Nanobody variants against a Planctomycetota carbohydrate-binding domain-containing protein

Target sequence: MPPIVPNRFLVRVSHPCPLVKDAPRDTDDDEHLVELPESARIDNFAALDEKENFADVRLGWNDFGLAVQVEVKGKSQPAVGDSDKPSGSDGLRLWIDTRDARASHRGSRYCHQFSFFPVGGGVDKDEPFITQSKINRALQDAPMASLADVPFRSHRVRGGYRLEAFLPAAALNGFDPQEHPRLGVYYCVRDQEIGDQFLSVGWDFPFGEDPSLWAVLELVK

Starting nanobody (VHH) sequence: QVQLQESGGGLVQPGGSLRLSCAASGFRFFFRFMNWVRQAPEKGLEWVSAISILGSTTYYKDSVKGRFTVSRDNAKNTLYLQMNSLKPEDAAQYYCAKLRSFGTLVIAYRGQGTQVTVSS

Predicted structure:
């Protein structure tokens, strides 16, 4: 019996995104690039999932861009990644619409998909890496940003990893906190050992290409 | 041991141009965000511009966007600021700086600065 989508899944939840003036930090590799407060945490709808959340996903902002922080715990195996096969790699997938288009079911040039991987980059496939992907069936694609120069780090933690990144405003087409402080947001954290953690709906829904399914990220001061 | 040496300042007419340089040594320039900050007489420090580690992303204070261009040459450990269409309000001591972060005007290192004067 296929599930019926309740009207509650069509309601866009708003998540406050705090202003974070101290990001990104210009620190050595063994120090934190970002440290986001608990108020930056993007809570999901995990009430019916037998697994508890294994990923703590936080977003912060300033006039220079978006700070991203993920901590994954509860692993007994190392994270898995391969830059030649990024879809199967462990990490965060993040969708951002700088226009928060409430009525649109197809991506626009303001809709972005970034993926953040703790491992799988570099010659030996052991370095963290970031990708940007086109959104399937978009009306217009967002410009592809140069990601080689994005501040990005992965730290080992007990039973998992911590990802830290700072997406510059130039990578977020249409980013304008003064005129457009409401963004569309979605995420999925994929882990080969534990499974997938979604912001709300899962693979039965086309969240990766339909921004009407995304939540609201409210840039607050 | 850390040294930042600014040069290229001087006297220029309104609408004129200057190119500032900053030679860096004693730290891993290649792995640092670099910044220009300035201080006018009897005013506080003001952030002007920043550039990412590889130079692909640049940031500007709104009042200088379109007029100033920051760049870097990592092979020469040198930071640059091209200043065009200079205005009297741009007159200040300009410093090359490594800051704690973009969002905080907390200076970890800076040089002695170079003076920019704009007068007719």

The site on this carbohydrate-binding domain-containing protein consisted mostly of loops. Binder CDR1 and CDR3 met an acidic target loop carrying Asp22, Pro24, Asp26 and Asp28, while CDR2 gathered around target Asp149. Binder Trp47, Tyr59 and Phe102 lay against target Phe64, and binder Thr57 and Tyr59 against target Pro168. Numbering was sequential along each chain and followed no antibody scheme.

All structures and outcomes were computed predictions, and binding was never measured. Each variant carried one binder mutation and was compared with the reference, the best design up to that point.

With F102M in CDR3, the nanobody was predicted to rank above the starting reference as a binder. Phe102 had rested against target Pro24 and Phe64, whereas methionine kept only the Phe64 contact in this model. A flexible hydrophobic chain may have fitted better than a rigid ring, though the contacts alone did not explain the gain. Met102 was carried forward.

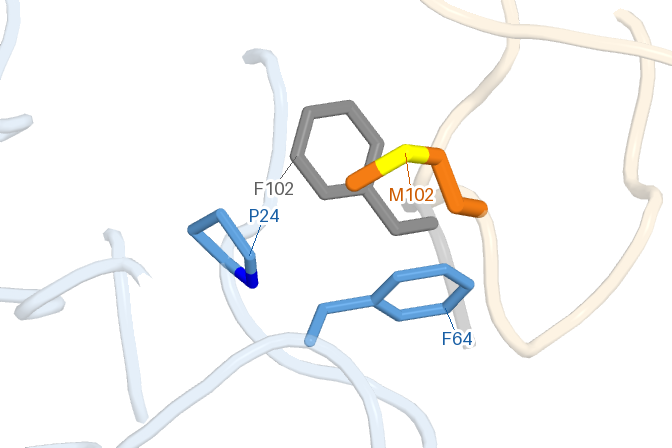
F102M beside target Pro24 and Phe64, with the old side chain in gray, the new one in orange and target residues in blue. Dashes in these pictures mark polar contacts in a single prediction; the discussion ignores those that don't recur across predictions.

Per the model, binding after M102P fell far below that of the reference. Methionine had leaned on target Phe64, but the proline variant could not be placed reliably. Proline's short reach and constrained backbone may both have been unsuitable here. Met102 stayed.

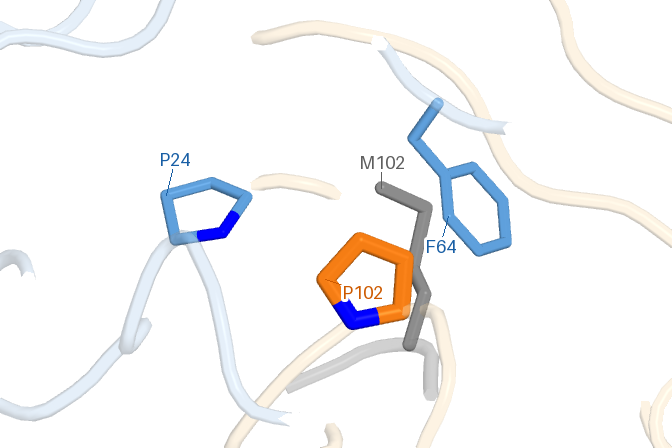
M102P with target Pro24 and Phe64.

Given S101I in CDR3, the nanobody was expected to bind much worse than the reference. Ser101 had sat against target Asp22 and hydrogen-bonded to it, and no dependable complex emerged with isoleucine. The likely trouble was a branched hydrocarbon replacing a small hydroxyl group beside a carboxylate. The mutation was dropped.

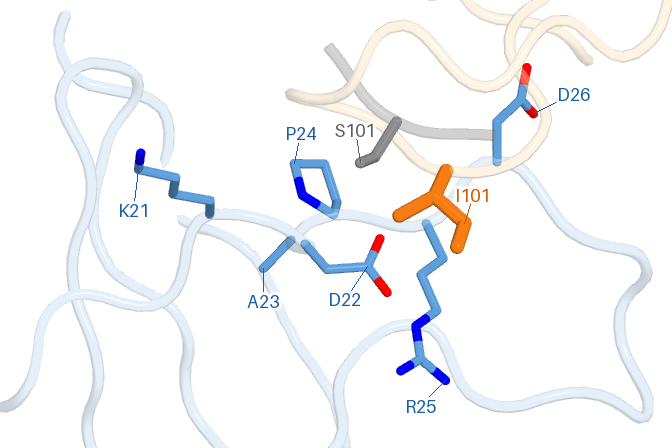
S101I laid onto the earlier design's pose, with target Lys21 through Asp26.

The predicted affinity with F33E in CDR1 trailed that of the reference by a wide margin. Phe33 had contacted target Pro24 and Pro151 while its backbone hydrogen-bonded to target Asp26. The glutamate variant had no well-defined binding mode, plausibly because it traded a nonpolar surface for a negative charge beside an acidic loop. Phe33 was retained.

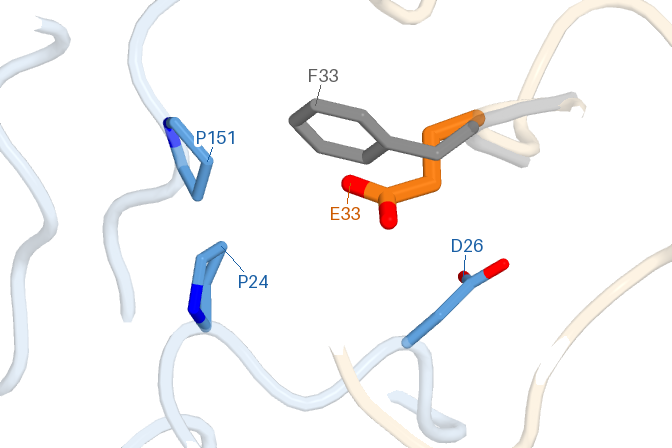
F33E laid onto the earlier design's pose, with target Pro24, Asp26 and Pro151.

With S56D in CDR2, the binder ranked below the reference in predicted binding. Ser56 had hydrogen-bonded to target Asp149 through both backbone and side chain. Aspartate kept the backbone bond and gained a hydrogen bond to target Ser146, but lost the side-chain bond to Asp149 and brought like charges together. That cost probably outweighed the new bond, and Ser56 stayed.

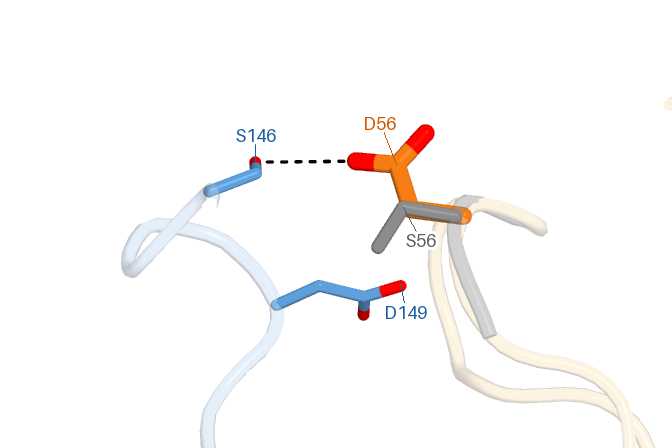
S56D with target Ser146 and Asp149.

Modelled binding after F33I moved upward relative to the reference. Isoleucine preserved the backbone hydrogen bond to target Asp26 and settled against that residue, giving up the ring's contacts with target Pro24 and Pro151. An aromatic ring therefore seemed unnecessary, and a smaller hydrophobic side chain may have sat more comfortably against the loop. Ile33 joined Met102 in the reference.

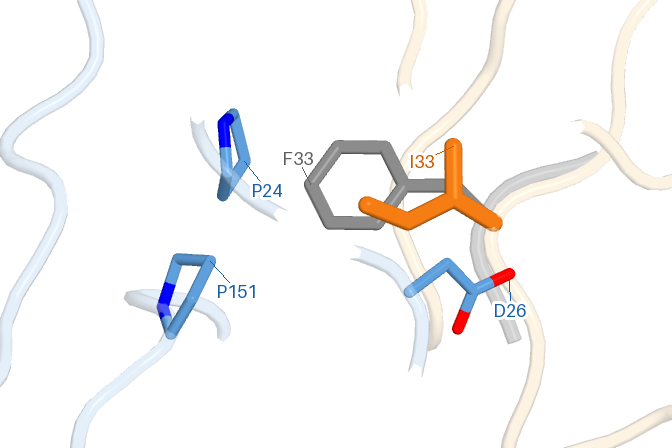
F33I with target Pro24, Asp26 and Pro151.

When given S101W, the nanobody was predicted to bind the target far more weakly. Serine had fitted closely against target Asp22, whereas the tryptophan variant found no convincing placement. Tryptophan can also donate a hydrogen bond, so its bulk or geometry was the probable obstacle. The reference was unchanged.

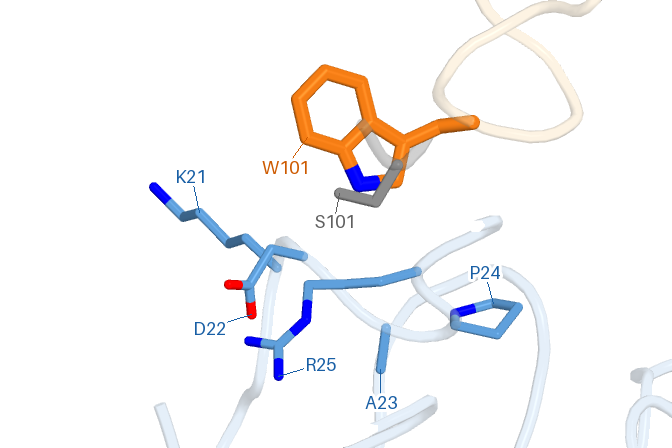
S101W with target Lys21 through Arg25.

The computed affinity with K98H in CDR3 fell short of that of the reference. Lys98 had lain against target Asp26 and hydrogen-bonded to its backbone. Histidine still touched Asp26 and formed a hydrogen bond with it, but is shorter and mostly neutral. Lysine's reach and positive charge may have suited the acidic loop better, and it was kept.

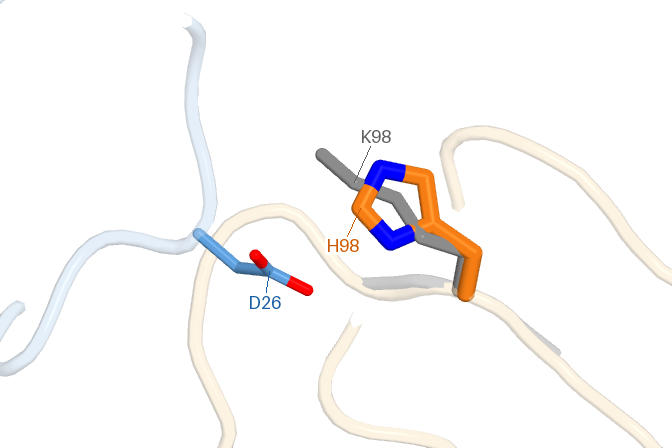
K98H with target Asp26.

With R32V in CDR1, the nanobody was predicted to be a poorer binder than the reference. Arg32 had pressed against target Asp26 and formed salt bridges with both Asp26 and Asp28. Valine only grazed Asp26, and binder Lys98 also lost its packing against that residue. The short, neutral side chain apparently offered little in place of the salt bridges, so Arg32 stayed.

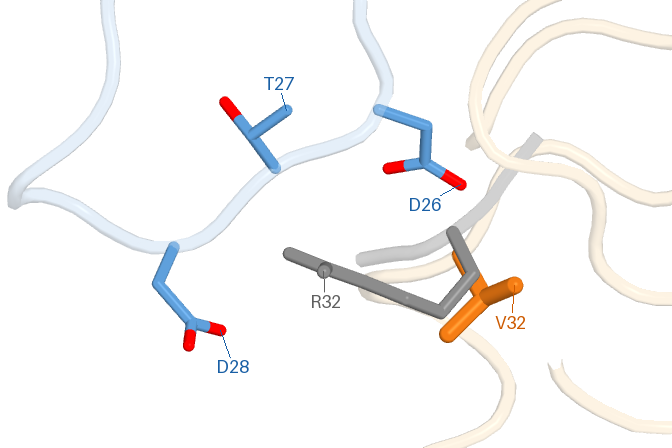
R32V with target Asp26, Thr27 and Asp28.

Per the model, L54R in CDR2 left binding about level with the reference. Leu54 had contacted target Ala148 and Asp149, with a hydrogen bond from its own backbone to Asp149. Arginine kept the Asp149 interactions and exchanged the packing on Ala148 for a hydrogen bond to that residue's backbone. It formed no salt bridge, and the trade appeared roughly even. Leu54 was retained.

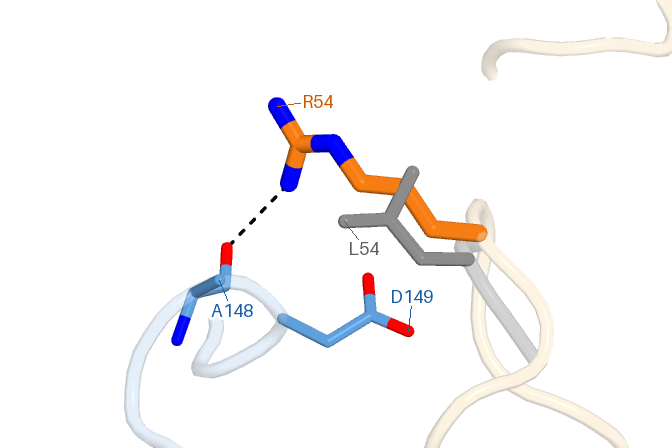
L54R with target Ala148 and Asp149.

Given S101R, the nanobody was expected to bind far worse than the reference. Serine had hydrogen-bonded to target Asp22, and arginine might in principle have paired with that carboxylate, but the model gave no trustworthy complex. Taken with isoleucine and tryptophan, this suggested a space too tight for larger side chains, whatever their chemistry. Ser101 remained.

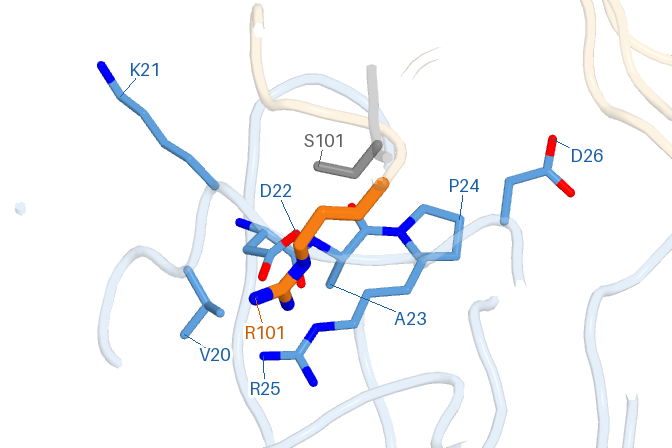
S101R laid onto the earlier design's pose, with target Val20 through Asp26.

The affinity predicted for R32L lagged far behind that of the reference. Leucine could not reproduce arginine's salt bridges to target Asp26 and Asp28, and the binder's placement became uncertain. Losing those bridges without compensation probably contributed, but the contacts did not explain why leucine fared worse than valine. The mutation was not kept.

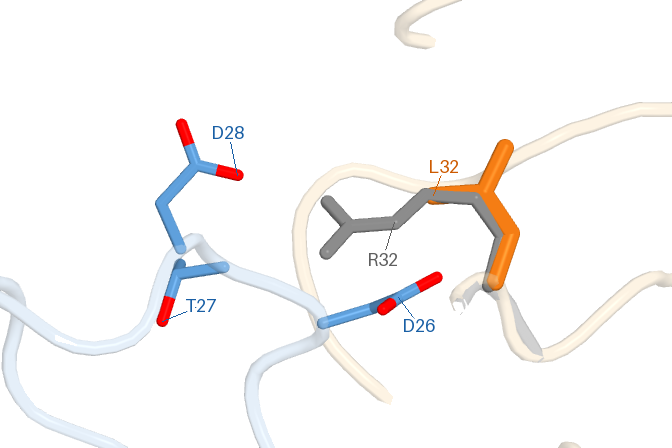
R32L laid onto the earlier design's pose, with target Asp26, Thr27 and Asp28.

With I53P in CDR2, the nanobody ranked above the reference in modelled binding. The backbone of Ile53 had hydrogen-bonded to target Asp149, whereas proline, which has no amide hydrogen, made only glancing contact. The contacts did not account for the gain, although proline may have steadied the loop in a shape that suited its neighbours' bonds to Asp149. Pro53 was carried forward.

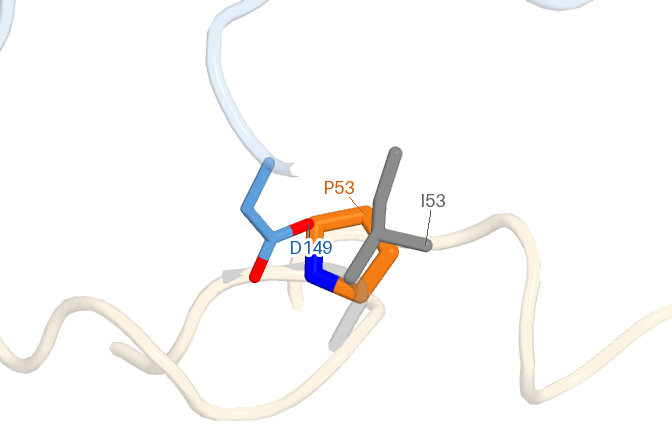
I53P with target Asp149.

Computed binding after R32F moved neither clearly up nor down from the reference. Arginine's salt bridges to target Asp26 and Asp28 gave way to a ring lying along Asp26, Thr27 and Asp28, and binder Phe31 gained a contact with Asp28. This broader packing may have compensated for the lost charge as valine and leucine had not, though those were tried before Pro53 was present. Arg32 stayed.

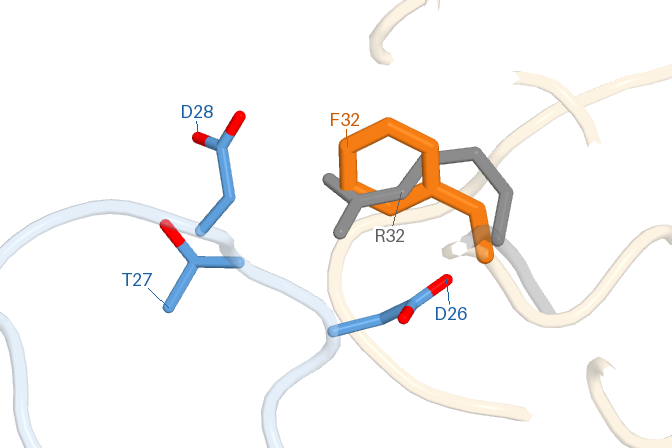
R32F with target Asp26, Thr27 and Asp28.

The best design overall combined F33I, I53P and F102M. It was predicted to bind far better than the start, with a confidently modelled interface.

Final sequence: QVQLQESGGGLVQPGGSLRLSCAASGFRFFFRIMNWVRQAPEKGLEWVSAISPLGSTTYYKDSVKGRFTVSRDNAKNTLYLQMNSLKPEDAAQYYCAKLRSMGTLVIAYRGQGTQVTVSS

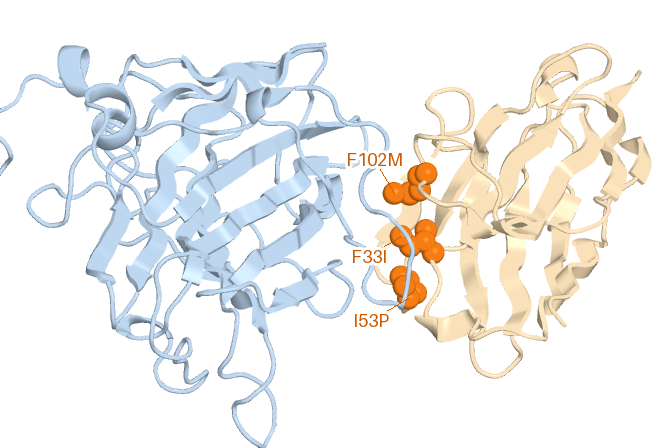
The whole final complex, with the target in pale blue, the binder in pale orange and the side chains from F33I, I53P and F102M as orange spheres.

At the target's acidic loop, the predictions favored positive charges and hydrogen-bond donors. In the final model, binder Arg32 paired with target Asp26 and Asp28, binder Lys98 bonded to the Asp26 backbone, and the small binder Ser101 bonded to target Asp22. Binder Arg28 and Arg100, neither of them varied, added salt bridges to target Asp28 and Asp22, respectively. Nonaromatic hydrophobic side chains were preferred at binder positions 33 and 102, with isoleucine against target Asp26 and methionine ultimately against both target Pro24 and Phe64. The untested binder aromatics Trp47 and Tyr59 also covered Phe64. Around target Asp149, the favored CDR2 offered backbone amides and the hydroxyls of Ser52 and Ser56, with proline at 53 and either leucine or arginine at 54.

The predictions disfavored acidic residues at binder positions 33 and 56, larger side chains at 101, proline at 102 and histidine at 98. At position 32 they disfavored valine and leucine, and phenylalanine was the only replacement tried that matched arginine.